# A minibinder against an AraC-family regulator

A single tryptophan stands out in a site otherwise rich in alanine, leucine and arginine. The site belongs to an AraC-family transcriptional regulator from Hyphomicrobiales, and the sequence used here may be one domain of it. The binder has 71 residues and four helices. Every structure and binding effect described here is a computational prediction, not a measurement.

Target: MSDTSSLSNGPAGAPAGEVIAALLADAGAAVAVDRAAARFLLTRAIALLDDAPQDSRPGGLAAWQMRRLERFVEANLGSPITLESMAATARLSSSHFGRAFKATGGETPHSWVLRKRVERARKLMRESTLPLAEIALDCGLSDQSHLNRVFRRYSGVSPNAWRRMARA

Starting binder: SETLEEVVEREFDAGPGGFARALRYLLRVIRRRAASPNSTEARRREDEEILEFFEAADASLLRDFERIENQ

Here is the predicted structure of the unmutated complex.
Amino acid sequence: MSDTSSLSNGPAGAPAGEVIAALLADAGAAVAVDRAAARFLLTRAIALLDDAPQDSRPGGLAAWQMRRLERFVEANLGSPITLESMAATARLSSSHFGRAFKATGGETPHSWVLRKRVERARKLMRESTLPLAEIALDCGLSDQSHLNRVFRRYSGVSPNAWRRMARA
Amino acid sequence: SETLEEVVEREFDAGPGGFARALRYLLRVIRRRAASPNSTEARRREDEEILEFFEAADASLLRDFERIENQ
């Protein structure tokens, strides 16, 4: 059993809940081999559970709100995503959400969703031979012309040019 | 009344299957806390991450902990 203090204090940016879950799982794995170590890990997990969770920036979204948004947006990229649906996912009013989102990452929710759609388009271009018109629809864009405009905004080149470079 | 730590330690120390009982109790408390309107957003997120981890684990994980302790 290695020094658990270094494991329980995981790197900055690691979600606190994941650290606590790992400690609990490690305690379970240890219980038959070294019951004192299991007890120590369990006690450490409880201490972290009772501590104040990682704070979000003042006026911005909490880490848990961003994680919910990331899951929601990834699951729905191929469909319309409204400001109202994002705000509800973060459990905020629409009027509050836009400001809080921008305070967290420095961009609007709309821009963030478009960037995510471009990232998915790049992935599909690398991993498949799908026509660009089909990729546009898969990424929640209306047609190939829409994909071309959005893609150039975030990538600096056309989708066709990018795909040729990525395949070289 | 008893603190979370006191209950968990009592269950852990109460003989065979103590870890499994302590973990089940802890997960029940976390589930209630995540559902509470009085929890902060940060605390709710933390609790949801823990619950997600153990809900994704197949049911055999908790049985394995029990079996290991009862040997």

All changes are in the binder. Each variant is made from, and compared with, the working design: the best design up to that point.

## The target's Leu49 and Arg39

Binder Arg33, in helix 2, packs against target Leu49 and hydrogen-bonds to its backbone. Does R33W reduce binding?

Prediction: Yes, by a large margin, and the change is dropped. Trp33 still touches target Leu49, as binder Leu26 now does, but the hydrogen bond is gone. A rigid ring probably cannot replace a flexible chain whose polar tip reaches the backbone.

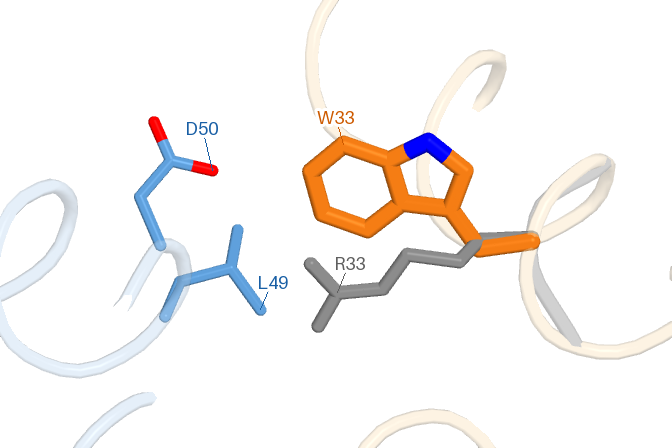
R33W beside target Leu49 and Asp50, with the old side chain in gray, the new one in orange and target residues in blue. Here and below, any dashes link polar atoms that lie close in one sampled model; a bond that most other predictions lack is treated as absent in the text.

Binder Glu9, in helix 1, only grazes target Arg39 and Thr43. Is the E9L variant better, worse or the same at binding?

Prediction: Better, and it becomes the working design. Leu9 packs against target Arg39 and Leu42, while binder Leu4 gains contact with target Ile46 and binder Leu26 with target Leu49. Leucine likely extends the nonpolar face of helix 1. Even an arginine offers a hydrocarbon stem to lean on.

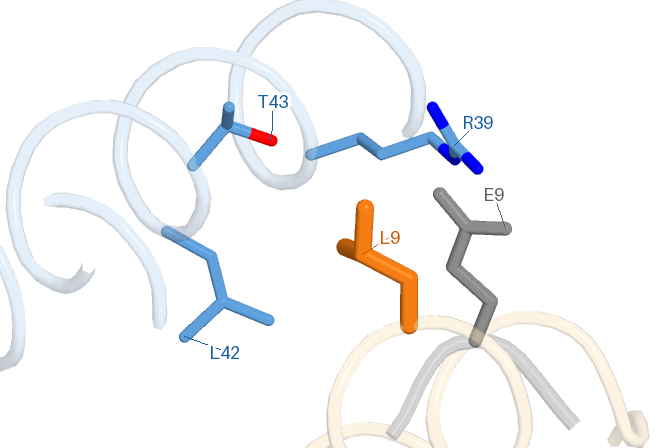
E9L with target Arg39, Leu42 and Thr43.

## Around the target's Ala21, Gly28 and Arg35

Binder Phe54, in helix 3, rests on target Ala21 and Leu24. Binder Glu69, in helix 4, touches target Val31 and forms a salt bridge with Arg35. Does F54L/E69G bind more tightly than the working design?

Prediction: No, less tightly, so it is set aside. Leu54 keeps the same partners, but Gly69 has no stable contact, and several contacts from helices 2 and 3 lapse. The lost salt bridge, glycine's tendency to loosen helices and the smaller side chain at 54 could each contribute.

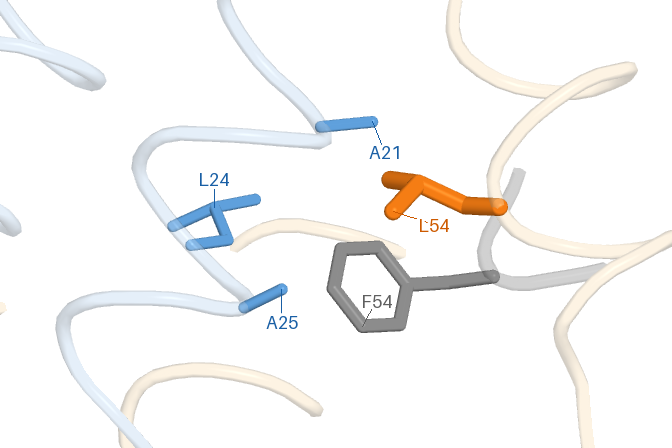
F54L with target Ala21, Leu24 and Ala25.

Binder Asp13 forms a salt bridge with target Arg39, and binder Phe65 lies over target Gly28. True or false: with D13Y/F65L, the binder no longer binds as well as the working design.

Prediction: True, it binds less well, and neither change is kept. Tyr13 packs on target Arg39 without pairing with its charge, and Leu65 still covers target Gly28. The bridge from binder Glu69 to target Arg35 also disappears. Losing two charge pairs is a plausible cause, though the leucine may share the blame.

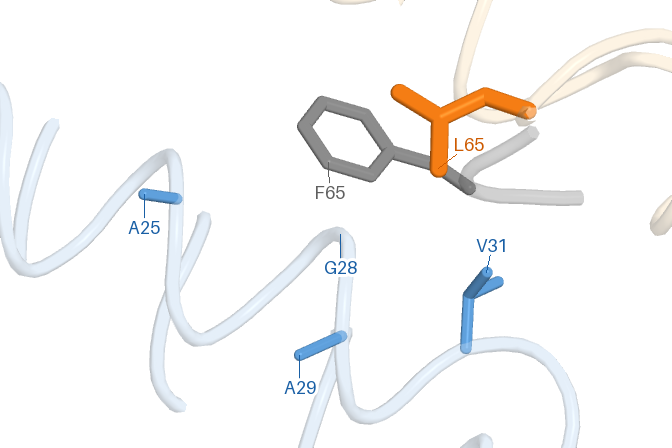
F65L with target Ala25, Gly28, Ala29 and Val31.

## Helix 3, from the target's Trp64 to Ala25

In the working design, binder Arg45 has no lasting hold on the target, while binder Glu46 touches target Ala16, Ile20 and Pro53. What is your best estimate: does R45A/E46Q strengthen, weaken or preserve binding?

Prediction: It strengthens binding, and both changes join E9L in the working design. Ala45 packs on target Trp64. Gln46 keeps contact with target Ile20 and hydrogen-bonds to the backbone of Pro15, using an amide that can donate a hydrogen. Binder Glu41 and Glu48 now pair with target Arg91, and binder Glu49 with target Arg67. Removing a long, positive side chain may let the helix settle against this arginine-rich surface, but the two changes cannot be credited separately.

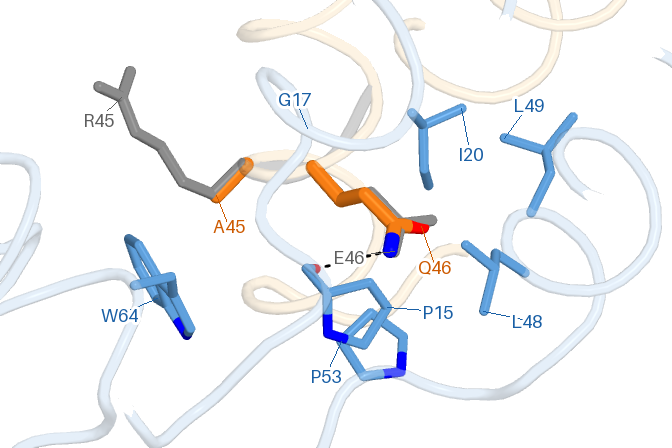
R45A/E46Q with target Pro15, Gly17, Ile20, Pro53 and Trp64.

Binder Phe53 covers target Ala21 and Ala25. Does F53I reduce binding?

Prediction: No, binding holds, and with no clear gain the working design stays. Ile53 touches target Glu18 and Ala21. This shallow surface seems to accept a branched hydrophobic side chain as readily as a ring.

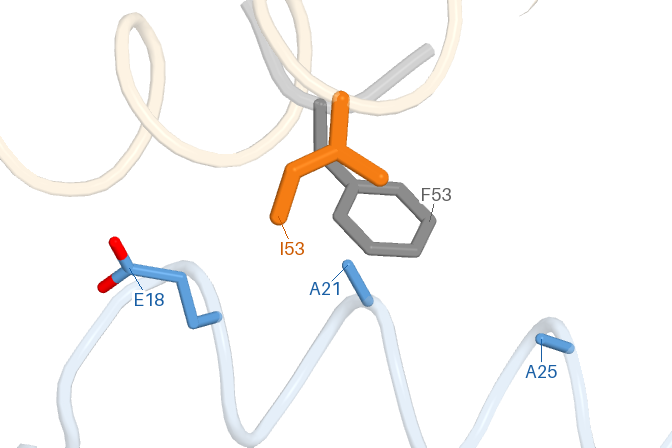
F53I with target Glu18, Ala21 and Ala25.

Binder Thr40, in the loop before helix 3, has no stable target contact, and binder Ile50 packs on target Gly17 and Ile20. Is T40S/I50V better, worse or the same at binding?

Prediction: About the same, so it is not adopted. Ser40 stays free, and Val50 keeps both partners, apparently needing no extra carbon to reach them. Binder Arg33 stops packing on target Leu49, and binder Gln46 loses its hydrogen bond, at no evident cost.

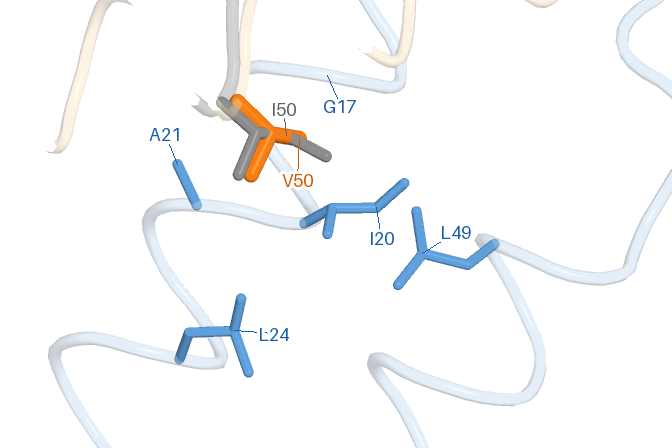
I50V with target Gly17, Ile20, Ala21, Leu24 and Leu49.

## The target's Ile46 and Ile20

Binder Glu5 merely brushes target Thr43 and Ile46. Does E5R bind more tightly than the working design?

Prediction: No, about as tightly, and Glu5 stays. Arg5 brushes the same two residues. Reversing the charge probably matters little because the position lies at the rim.

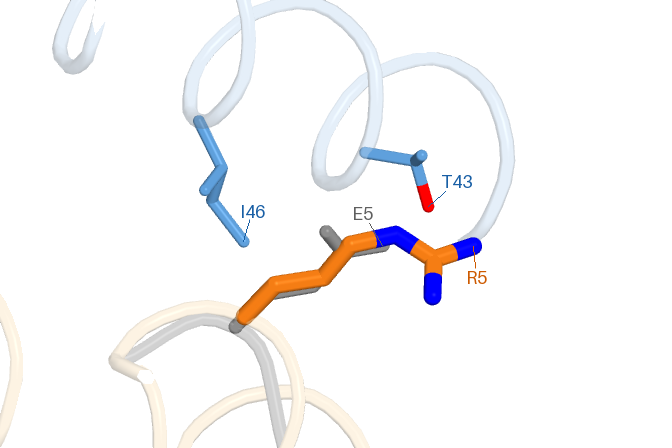
E5R with target Thr43 and Ile46.

Binder Val8 sits against target Leu42 and Ile46. True or false: with V8W, the binder no longer binds as well as the working design.

Prediction: True, it binds far less well, and the variant is discarded. Trp8 reaches target Arg39 and Thr43 as well as the original partners, but binder Leu9 loses its packing on target Arg39 and Leu42. The ring likely crowds a spot that valine already fills. Touching more residues need not mean fitting better.

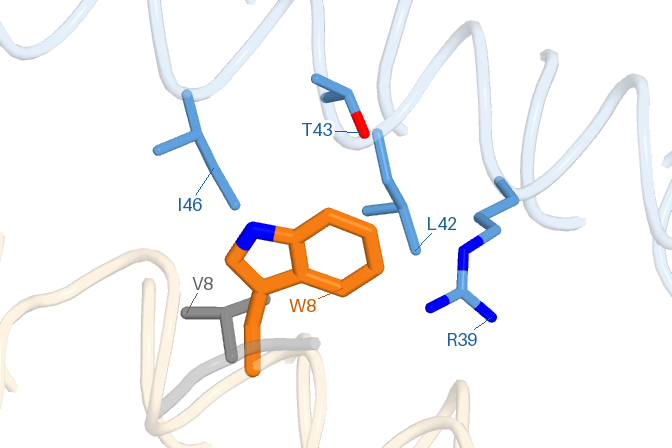
V8W with target Arg39, Leu42, Thr43 and Ile46.

Binder Ile50 lies against target Gly17 and Ile20. Would you estimate that I50V on its own strengthens, weakens or preserves binding?

Prediction: It preserves binding, and Ile50 remains. Val50 holds both partners, and the same contacts from binder Arg33 and Gln46 lapse as in T40S/I50V. This suggests that the serine was not masking a penalty from valine.

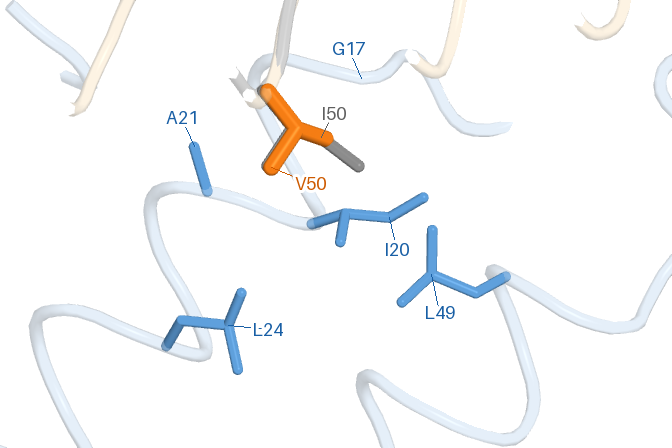
I50V with target Gly17, Ile20, Ala21, Leu24 and Leu49.

## The target's Pro53 loop and its neighbors

Binder Ala42 nestles against target Pro53, Asp55 and Trp64, and binder Phe54 against target Ala21 and Leu24. Does A42I/F54Y reduce binding?

Prediction: Yes, it does, and both changes are dropped. Each residue keeps its partners, and Tyr54 adds hydrogen bonds to the backbone of target Ala21 and Ala25. However, binder Glu41 loses its bridge to target Arg91, and binder Glu49 trades target Arg67 for Arg68. Extra bulk at 42 may shift the helix, or the hydroxyl may be costly to bury; this pair cannot tell us which.

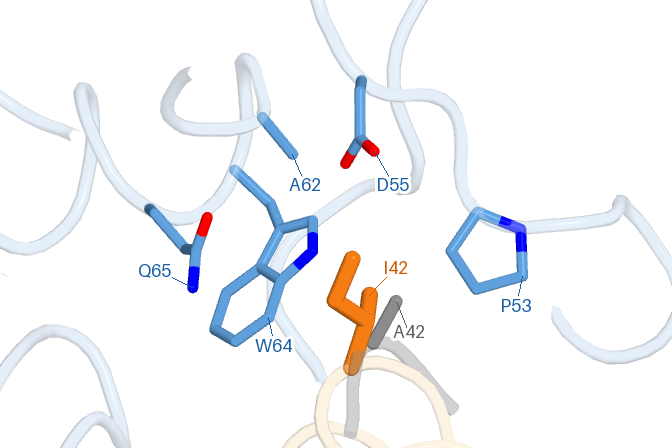
A42I with target Pro53, Asp55, Ala62, Trp64 and Gln65.

Binder Asn38, in the loop, makes no lasting contact. Binder Glu49 packs on target Gly17, hydrogen-bonds to its backbone and pairs with target Arg67 and Arg71. Is N38E/E49V better, worse or the same at binding?

Prediction: About the same, so the working design stands. Glu38 is free, and Val49 packs on target Ala14, Gly17 and Glu18. Binder Glu41 and Ala45 leave target Trp64, and the Glu41 bridge to target Arg91 also goes. New packing may offset these losses, and exposed salt bridges often contribute little.

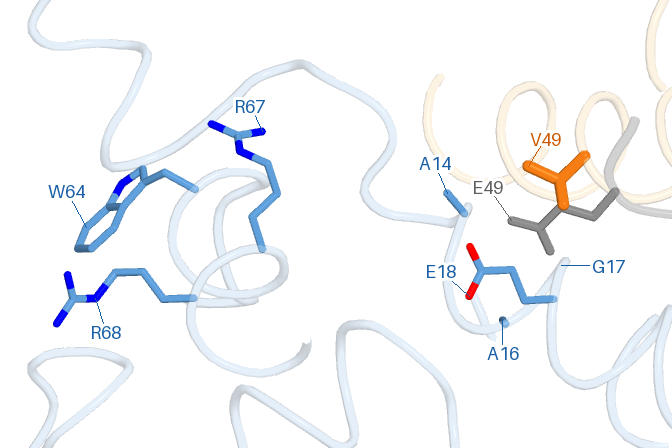
E49V with target Ala14, Gly17, Glu18, Arg67 and Arg68.

Binder Leu26 spans target Leu24 and Leu49, while binder Asp47 only skims target Leu49. Does L26I/D47Y bind more tightly than the working design?

Prediction: No, about as tightly, and it is not kept. Ile26 retains only target Leu24, and Tyr47 packs on target Leu49. Binder Arg33 stops packing there and forms a salt bridge with target Asp50. Coverage of the leucine seems to pass from one side chain to another without net gain.

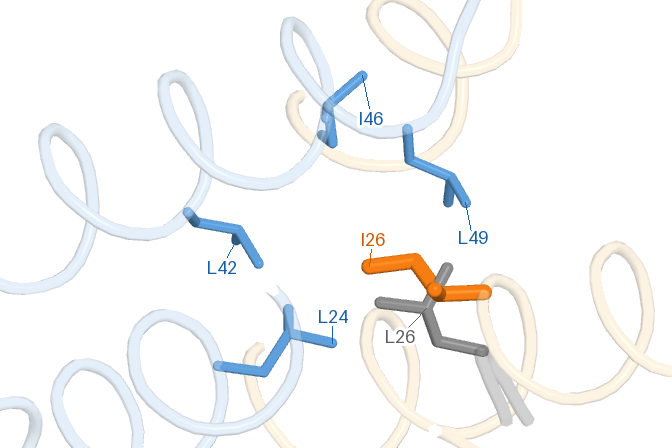
L26I with target Leu24, Leu42, Ile46 and Leu49.

Binder Thr40 has no settled target partner. True or false: with T40S alone, the binder no longer binds as well as the working design.

Prediction: False; it binds about as well, and Thr40 stays. Ser40 hydrogen-bonds to target Asp55. That bond was absent in T40S/I50V, so it may be too fleeting to matter.

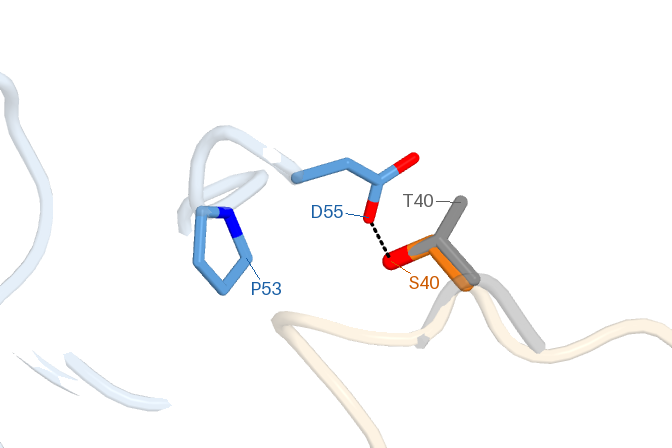
T40S with target Pro53 and Asp55.

## Around the rim

Binder Glu5 makes only glancing contact with target Thr43 and Ile46. By your estimate, does E5A strengthen, weaken or preserve binding?

Prediction: It preserves binding and is not carried forward. Ala5 just grazes target Ile46. With acidic, basic and small side chains all faring alike, this position appears to add little.

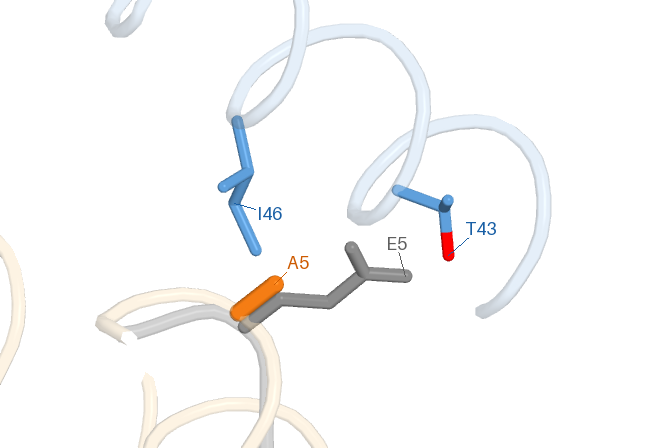
E5A with target Thr43 and Ile46.

Binder Arg28, in helix 2, has no stable target contact, and binder Ile50 meets target Gly17 and Ile20. Does R28E/I50V reduce binding?

Prediction: No, binding holds, and the working design is unchanged. Val50 again keeps its partners, and Glu28 finds none. As valine alone made little difference, the charge at 28 probably matters little too.

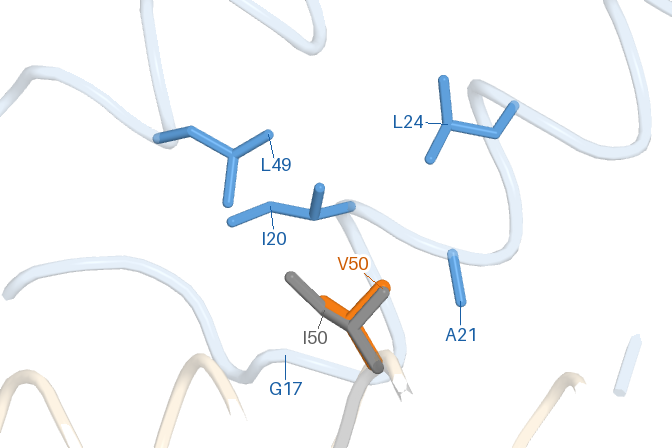
I50V with target Gly17, Ile20, Ala21, Leu24 and Leu49.

Binder Ile68, in helix 4, lies just within reach of target Ala32. Is I68L better, worse or the same at binding?

Prediction: About the same, so Ile68 is retained. Leu68 touches target Ala32 just as lightly, likely too loosely for the side chain's branching to count.

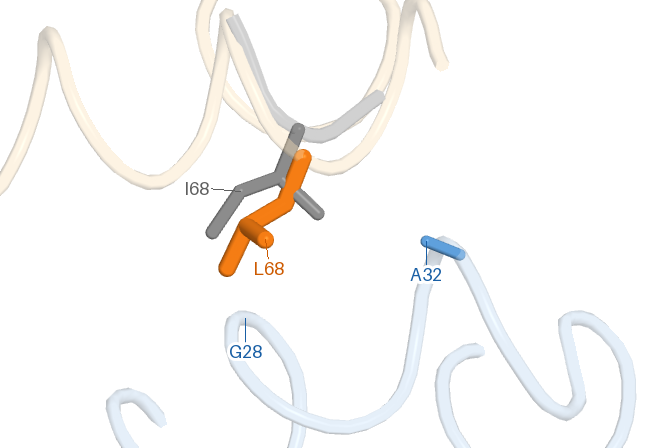
I68L with target Gly28 and Ala32.

Neither Asn38 nor Thr40 in the binder's loop holds on to the target. Does N38E/T40S bind more tightly than the working design?

Prediction: No, about as tightly, and it is not adopted. Neither new side chain makes a stable contact, consistent with loop positions that mostly face solvent.

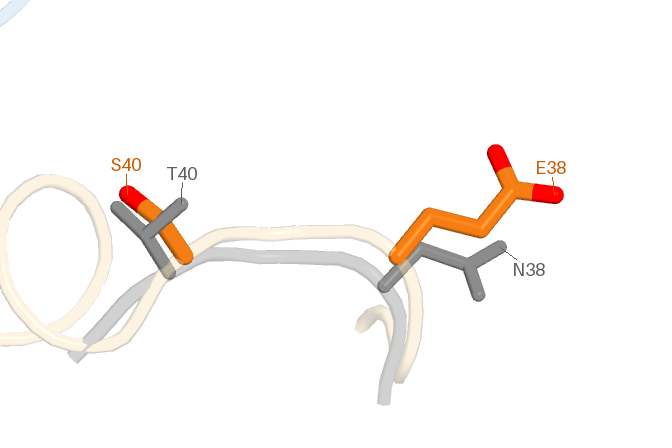
N38E/T40S, with no target residue close enough to be drawn.

## The whole interface

The best design overall is E9L/R45A/E46Q. It is predicted to bind better than the starting binder, and its interface is modelled with confidence.

Final binder: SETLEEVVLREFDAGPGGFARALRYLLRVIRRRAASPNSTEARRAQDEEILEFFEAADASLLRDFERIENQ

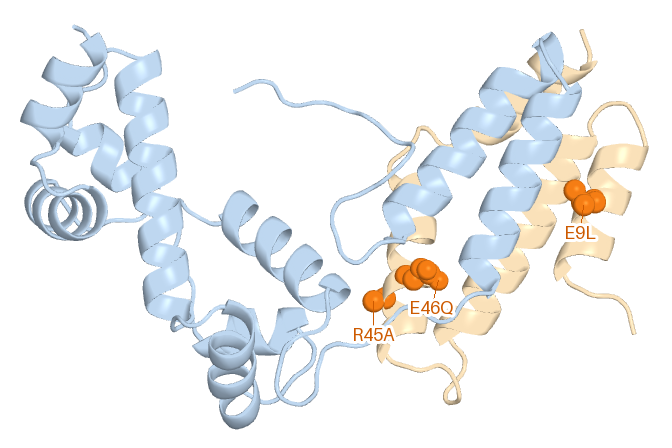
The final complex, with the target in pale blue, the binder in pale orange and side chains that differ from the start as orange spheres.

The predictions favor a close-fitting nonpolar face on helix 1. Binder Val8, Leu9 and Phe12 surround target Leu42, with a compact residue at 8 and leucine preferred to glutamate at 9. Binder Phe19, Leu23, Leu26 and Ile30 continue this surface from target Val31 across Leu24 to Leu49, where binder Arg33 adds a backbone hydrogen bond.

On helix 3, they favor Ala45 against target Trp64 together with Gln46 beside target Pro15. Binder position 50 accepts isoleucine or valine, and 53 accepts phenylalanine or isoleucine. Binder Ala42, Phe54 and Phe65 are best left alone, as are Asp13 and Glu69, which pair with target Arg39 and Arg35, although the evidence for these five comes only from paired changes.

Binder positions 5, 28, 38, 40 and 68 tolerate the substitutions tried, and the salt bridges from Glu49 appear replaceable. What the predictions most clearly advise against is tryptophan at binder position 8 or 33.